Side-chain replacements in a minibinder against sperm-specific class P protein 16

The target is sperm-specific class P protein 16 from Rhabditida: MSLTADPPACTVPAAGGSSTHKLVNGGADKLIFKIKSSNNNEYRIVPVFGFVDPSGSKDVVITRTAGAPKEDKLVVHFAPAPADATDAQAAFAAVTPAGTVTIPMSATA

The starting binder is a helical miniprotein of 71 residues: MSEKEKLEKKLDLAERLFKERGIDSSIFMESMRKKVKKAKNDEDYYELMNELYSFADEYDPEIVKELDKIN

Predicted complex (target, then binder):
Amino acid sequence: MSLTADPPACTVPAAGGSSTHKLVNGGADKLIFKIKSSNNNEYRIVPVFGFVDPSGSKDVVITRTAGAPKEDKLVVHFAPAPADATDAQAAFAAVTPAGTVTIPMSATA
Amino acid sequence: MSEKEKLEKKLDLAERLFKERGIDSSIFMESMRKKVKKAKNDEDYYELMNELYSFADEYDPEIVKELDKIN
Repeated sequence: MSLTADPPACTVPAAGGSSTHKLVNGGADKLIFKIKSSNNNEYRIVPVFGFVDPSGSKDVVITRTAGAPKEDKLVVHFAPAPADATDAQAAFAAVTPAGTVTIPMSATA
Repeated sequence: MSEKEKLEKKLDLAERLFKERGIDSSIFMESMRKKVKKAKNDEDYYELMNELYSFADEYDPEIVKELDKIN
């Protein structure tokens, strides 16, 4: 079971910008995910919870507001989706994460 | 306005807008309000703010515009 990010890294202006990343599920199992950010003040992430169908992908939009440049990261926690789950936020509460993918976030001056 | 107060006002507005638009949000809203009660600092409130915006945007991006009017 695997999940990857394409592009694998986020670079946006420190003054603000956005970047779109595909979470790509290369496997046969539907995946559930939750995204955590090292900097929730300057970065908004949509969606924070979701599913990725087998052999599918999900777009995640990272939007930065103005702030001092520093290195940050997103960590996407994922696991096989519960069989009858339809609400990722509710379902993730009972899930034991099986893996992670990290998206480094750089803010340029 | 404190980050806690801002988040609470946005949650109240979001709940009203979800109901007006027929969005089933009761489980989500209950979870969020419990998390706000447990939150200890601004970093916790920022994380919960992102969860609220992600939920709202998935159902109706116009709600996000309304939430942004609260400063």

The site centers on the target's strands and loops from K34 to F49, with Q89 and A90 on a nearby helix. Binder helix 3 lies along the stretch from N40 to F49, helix 2 faces target Q89, and helix 4 reaches target R44.

All structures and binding effects here are computed estimates that only experiments could confirm. Each variant is compared with the parent sequence, meaning the best design up to that point.

1. By the model's reckoning, the S54Y variant is a weaker binder than the parent sequence. Binder S54, on helix 3, rests against target P47 and V48 and hydrogen-bonds to the V48 backbone. The variant cannot be placed reliably on the target, but a tyrosine ring is probably too large for so close an approach.

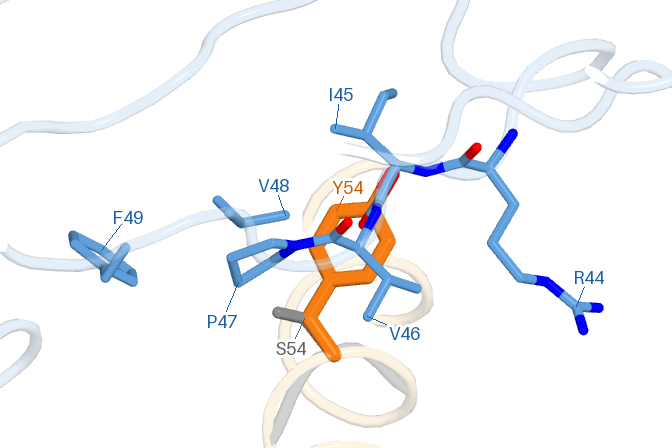
S54Y laid onto the parent's pose, with the old side chain gray, the new one orange and target residues R44 to F49 blue. In every panel, a dashed line is a polar contact in that particular model; the discussion ignores those that don't recur across predictions.

2. In this binder, S54I is predicted to reduce binding. Again the bound arrangement is uncertain. Isoleucine is smaller than tyrosine, but it is branched and has no hydroxyl to offer the target's V48 backbone. Both results suggest a tight spot suited to a small hydrogen-bonding residue, and S54 stays.

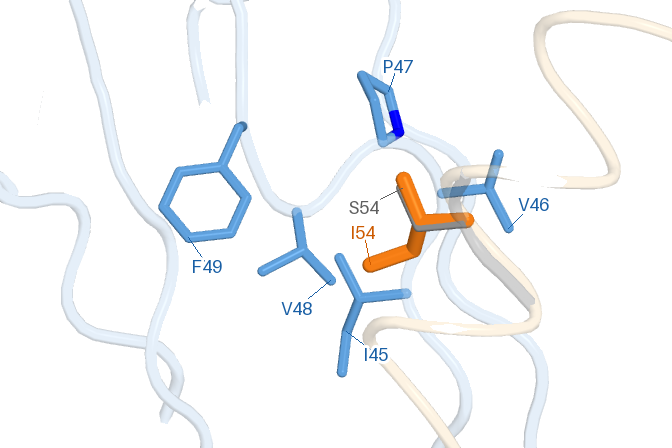
S54I superimposed on the parent's pose, beside target I45 to F49.

3. For K35Y, E43T, E47S and E58L together, the predicted outcome is a loss of affinity. In the parent, K35 on helix 2 grazes target Q89. On helix 3, E43 hydrogen-bonds to target N40, E47 skims K34, K36 and N40, and E58 leans on P47. With no dependable model of the new complex, the loss cannot be assigned to any one replacement, and none is kept.

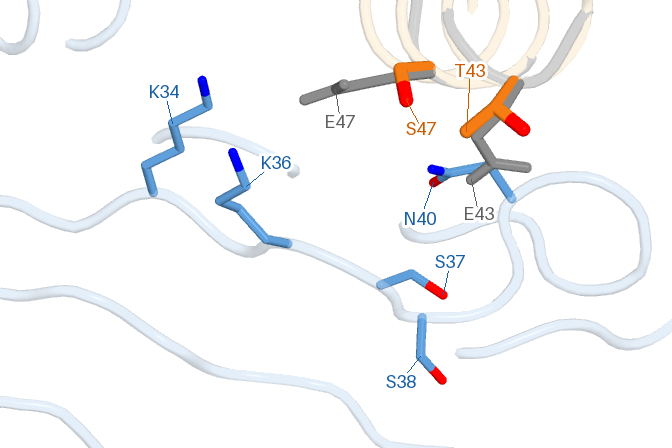
E47S and E43T laid onto the parent's pose, near target K34, K36 and N40.

4. Once E51D is introduced, the modelled interaction with the target weakens. Binder E51, on helix 3, lies against target F49. Aspartate keeps the charge but is one methylene shorter, so reach may matter here, although its own contacts are unresolved. E51 is retained.

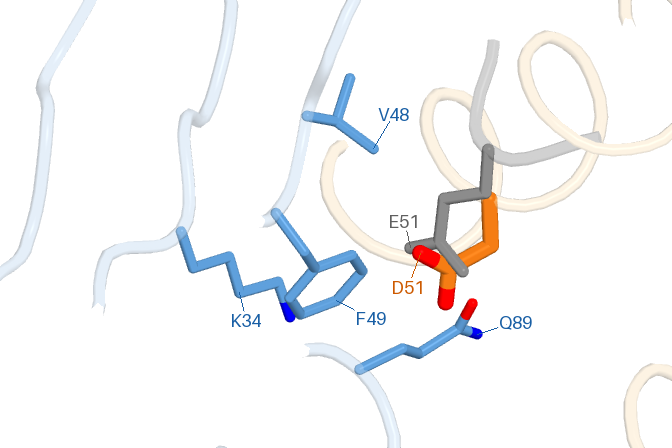
E51D with target K34, V48, F49 and Q89.

5. The model rates the Y53K variant a weaker binder than the parent sequence. Binder Y53, on helix 3, sits against target R44. Lysine removes the ring and would bring a positive charge near the arginine. Either could be costly, though the variant's placement is too uncertain to tell.

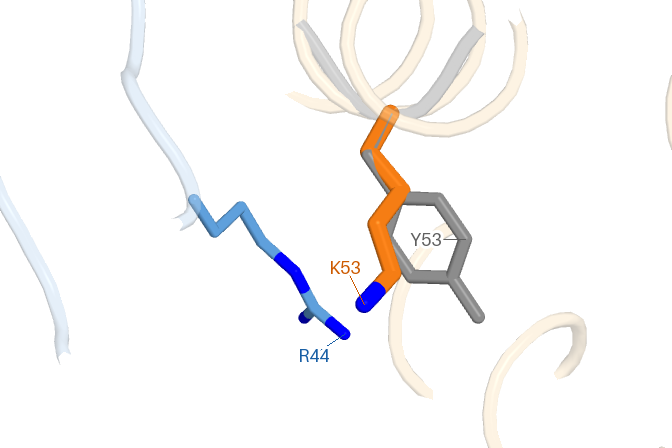
Y53K overlaid on the parent's pose, next to target R44.

6. In this binder, N50Q is expected to boost binding. Binder N50, on helix 3, hydrogen-bonds to target N40 and to the backbone of N40 and Y43. Glutamine still bonds to N40 and the Y43 backbone, exchanges the N40 backbone for that of I45, and settles against R44 and I45. Its extra methylene apparently carries the amide farther along the target strand. This variant becomes the parent sequence.

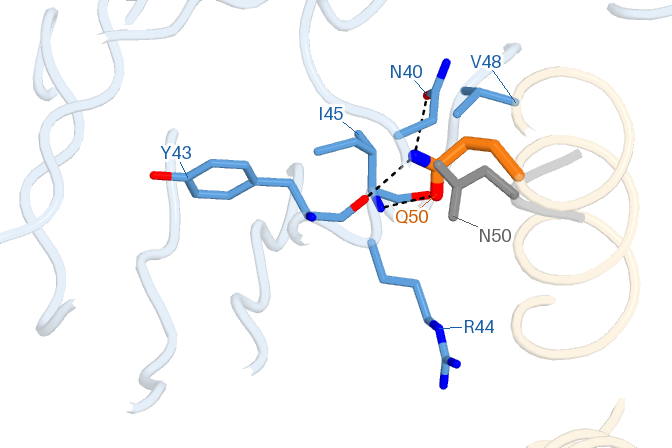
N50Q among target N40, Y43, R44 and I45.

7. For Y53R, the predicted outcome is a large loss of affinity. No trustworthy complex emerges to show what replaces the contact between tyrosine and target R44. Arginine has a flat end group, but that seems a poor substitute for a neutral ring, and like lysine it risks repelling R44.

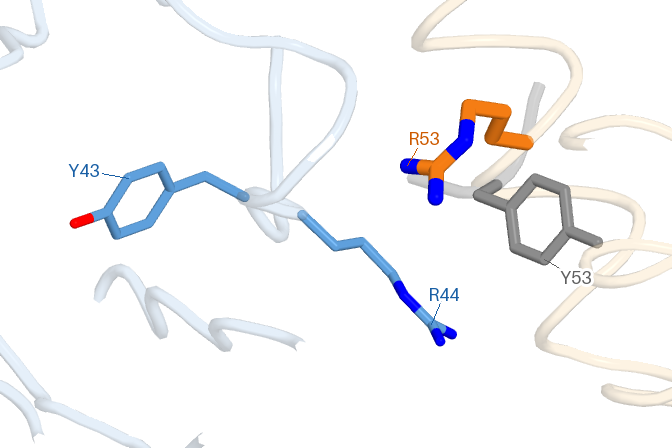
Y53R with target Y43 and R44.

8. Once Y46L is introduced, the computed interaction strengthens greatly. Binder Y46, on helix 3, presses against target N41, whereas leucine only brushes N40 and N41. These contacts do not explain the gain. Leucine favors helices and may suit the binder's own fold better, or it may fit more easily beside the target loop. L46 is carried forward.

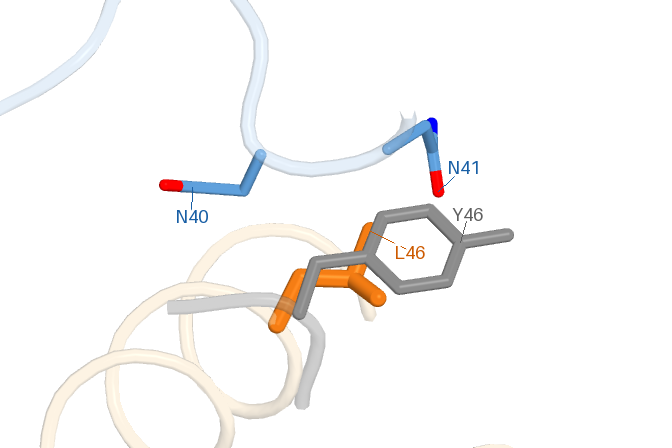
Y46L beside target N40 and N41.

9. By the model's reckoning, the L46Q variant binds more weakly than the parent sequence. Glutamine makes the same glancing contact with target N40 and N41, and binder S54 even gains a hydrogen bond to the target's I45 backbone. Since the contacts offer no reason for the loss, leucine's nonpolar character may be what counts. L46 stays.

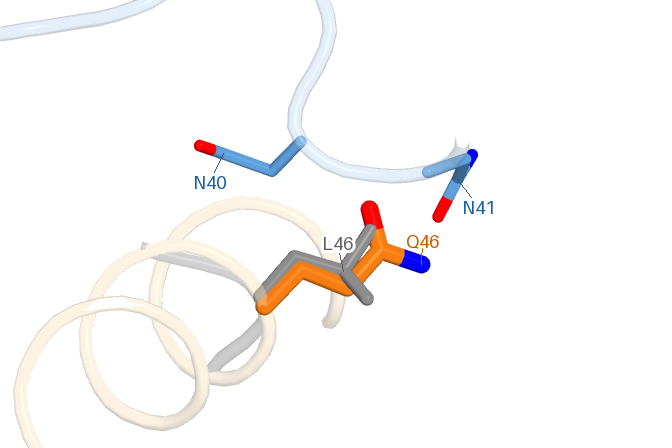
L46Q beside target N40 and N41.

10. In this binder, E51R is predicted to reduce binding sharply. In the current parent, E51 forms a salt bridge with target K34 and lies against V48 and F49. Arginine keeps the F49 contact but puts a positive charge close to K34, and the salt bridge from binder E47 to K34 also disappears. Taken with E51D, this suggests that the position needs both negative charge and sufficient length.

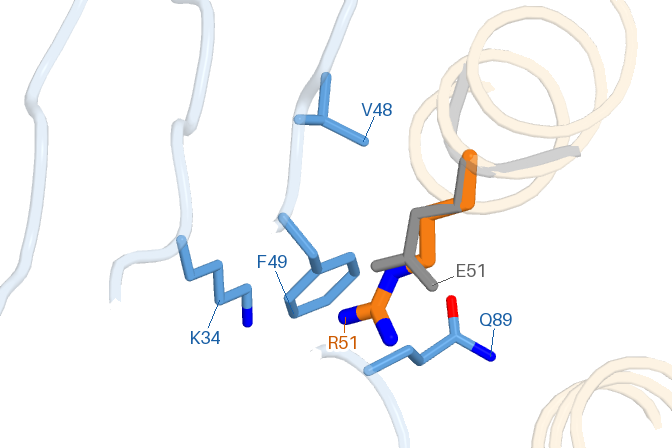
E51R with target K34, V48, F49 and Q89.

11. For Y53D, the computed result is a large drop in affinity. Aspartate forms a salt bridge with target R44 in place of tyrosine's packing. Both positive and negative replacements have now fared worse, which points to the broad ring surface as the useful feature. An exposed ion pair competes with water and need not repay the loss of such a contact.

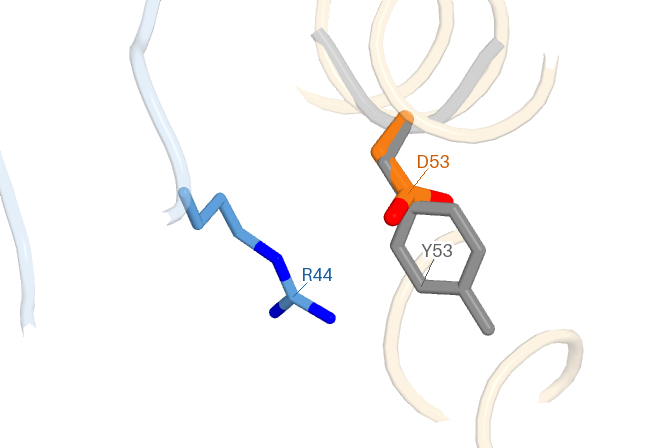
Y53D next to target R44.

12. With Q50W introduced, the modelled interaction becomes far weaker. Binder Q50 hydrogen-bonds to target N40 and the backbone of Y43 and I45, while the tryptophan variant has no well-defined bound position. A rigid indole probably cannot fit here, and it cannot both donate and accept hydrogen bonds as an amide does.

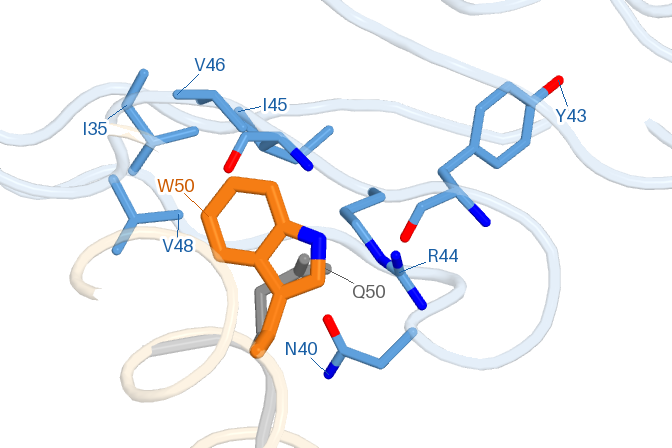
Q50W laid onto the parent's pose, among target N40, Y43, R44 and I45.

13. The model makes the variant carrying M32Q, E47N, Y53D and V64Q a much weaker binder than the parent sequence. Binder M32 (helix 2) and V64 (helix 4) have only marginal contact with target Q89 and R44, respectively. E47N removes a charge that pairs with target K34, and Y53D removes the ring beside R44. The new contacts are uncertain. Y53D was very costly alone and could account for the result, leaving the other effects unknown.

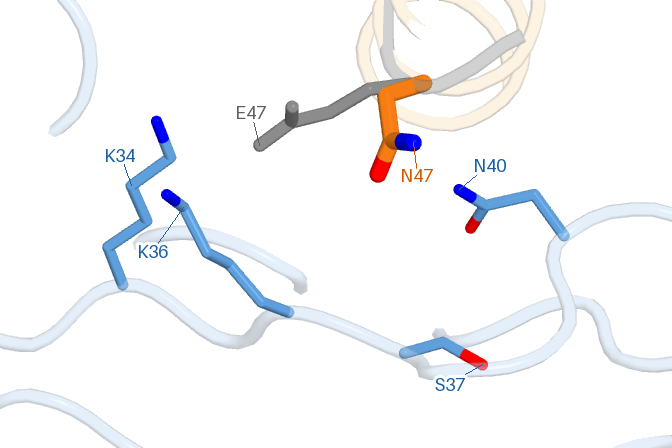
E47N superimposed on the parent's pose, near target K34, K36, S37 and N40.

14. In this binder, S31I is predicted to boost binding greatly. Binder S31, on helix 2, hydrogen-bonds to target Q89, whereas isoleucine nestles against both Q89 and A90. Binder E51 picks up a hydrogen bond to Q89, although binder D68 loses its salt bridge with target R44. The likely benefit is added nonpolar contact with the target helix while Q89 still has a polar partner. I31 joins the parent sequence.

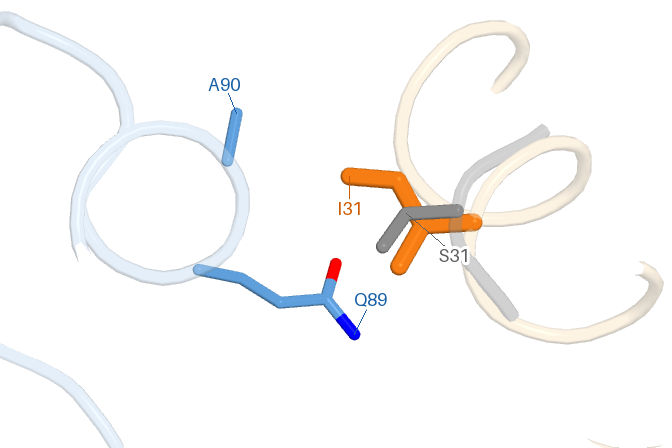
S31I with target Q89 and A90.

15. For L46Y, which restores the starting residue, the predicted outcome is a loss of affinity. Both side chains merely skim target N40 and N41. Binder E51 gains contact with target V48, and S54 a hydrogen bond to the I45 backbone, so the contacts again fail to explain the ranking. The preference for leucine holds in this newer background, and L46 remains.

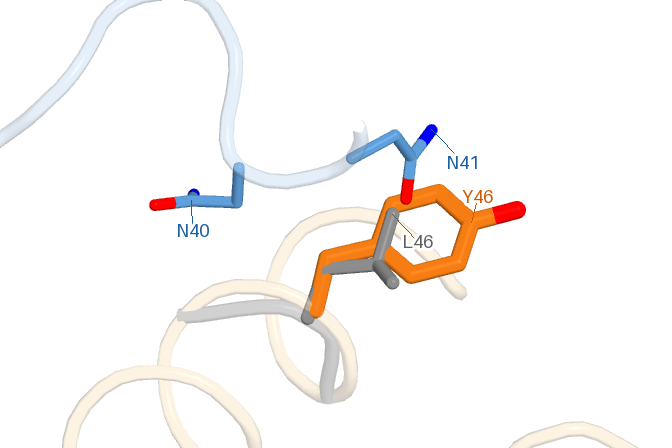
L46Y beside target N40 and N41.

16. Once F28V is introduced, the interaction is expected to weaken. At this helix 2 position, valine touches target Q89 as phenylalanine does, but binder I31 loses its packing against Q89 and E51 its hydrogen bond to it. The large ring may therefore help hold Q89 and the surrounding binder residues together. F28 is kept.

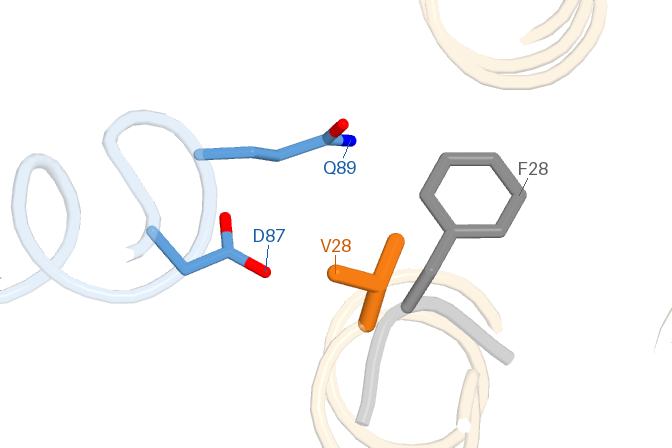
F28V with target D87 and Q89.

17. By the model's reckoning, the variant with M1Q, D57E, Y59R and D60S is a stronger binder than the parent sequence. Only position 57, on helix 3, is in steady contact with the target, lying against V46 before and after. Position 59 is on the same helix, and positions 1 and 60 are in loops. The salt bridge between binder D68 and target R44 returns. A longer side chain at 57 or a changed charge balance could contribute, but no replacement is tested alone. All four are carried forward.

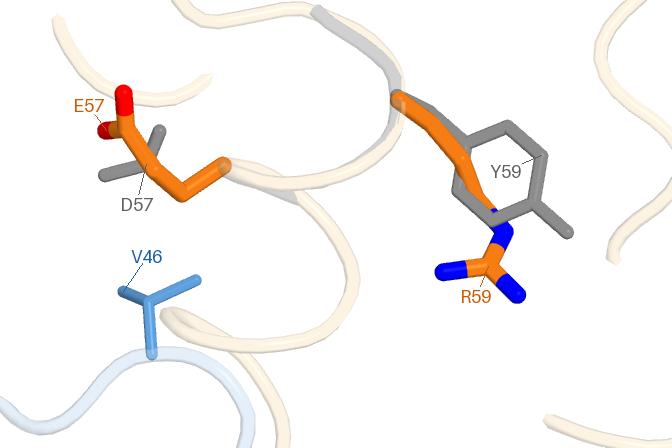
D57E and Y59R, with target V46.

18. Together, I27K, I31V, L46G and L48A are predicted to reduce binding. On helix 2, K27 rests on target A90, where I27 only grazed D87 and A90, while V31 keeps Q89 but loses A90. On helix 3, G46 retains only a faint contact with target N40, and position 48 has no lasting target contact in either form. The salt bridge from binder D68 to target R44 is lost. Reduced packing or a helix loosened by glycine could be responsible, but the effects cannot be separated.

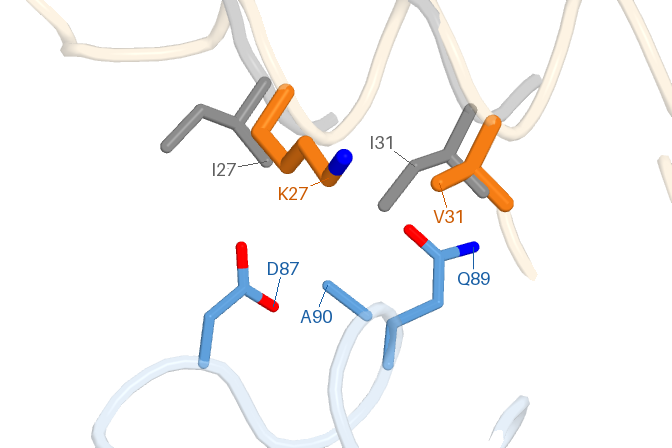
I31V and I27K with target D87, Q89 and A90.

The best design overall is variant 17, which carries M1Q, S31I, Y46L, N50Q, D57E, Y59R and D60S. It is predicted to bind far better than the starting binder, and its interface is modelled with confidence.

Its sequence is: QSEKEKLEKKLDLAERLFKERGIDSSIFMEIMRKKVKKAKNDEDYLELMQELYSFAEERSPEIVKELDKIN

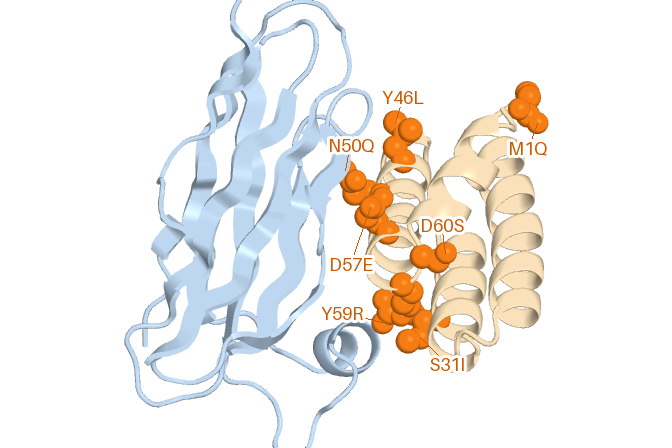
The whole final complex, with the target pale blue, the binder pale orange and the side chains that differ from the start as orange spheres.

Against this target, the predictions favor a helix 3 that fits closely to the target backbone. Binder position 50 is best served by glutamine, whose amide reaches target N40 and the backbone of Y43 and I45, and position 54 by a small serine bonding to the V48 backbone. Tyrosine is preferred at 53, against target R44. Glutamate suits 51, where it meets target K34, F49 and Q89. Binder E47 and D68 add salt bridges to K34 and R44, and E57 and E58 cover target V46 and P47, though their separate contributions are untested.

On helix 2, the predictions favor substantial nonpolar side chains, with F28 against target Q89 and I31 against Q89 and A90. They also favor leucine over tyrosine or glutamine at binder position 46, despite its slight contact. The changes they advise against are bulky residues at 50 or 54, a charged residue in place of the ring at 53, a shorter or positive side chain at 51, and a small one at 28.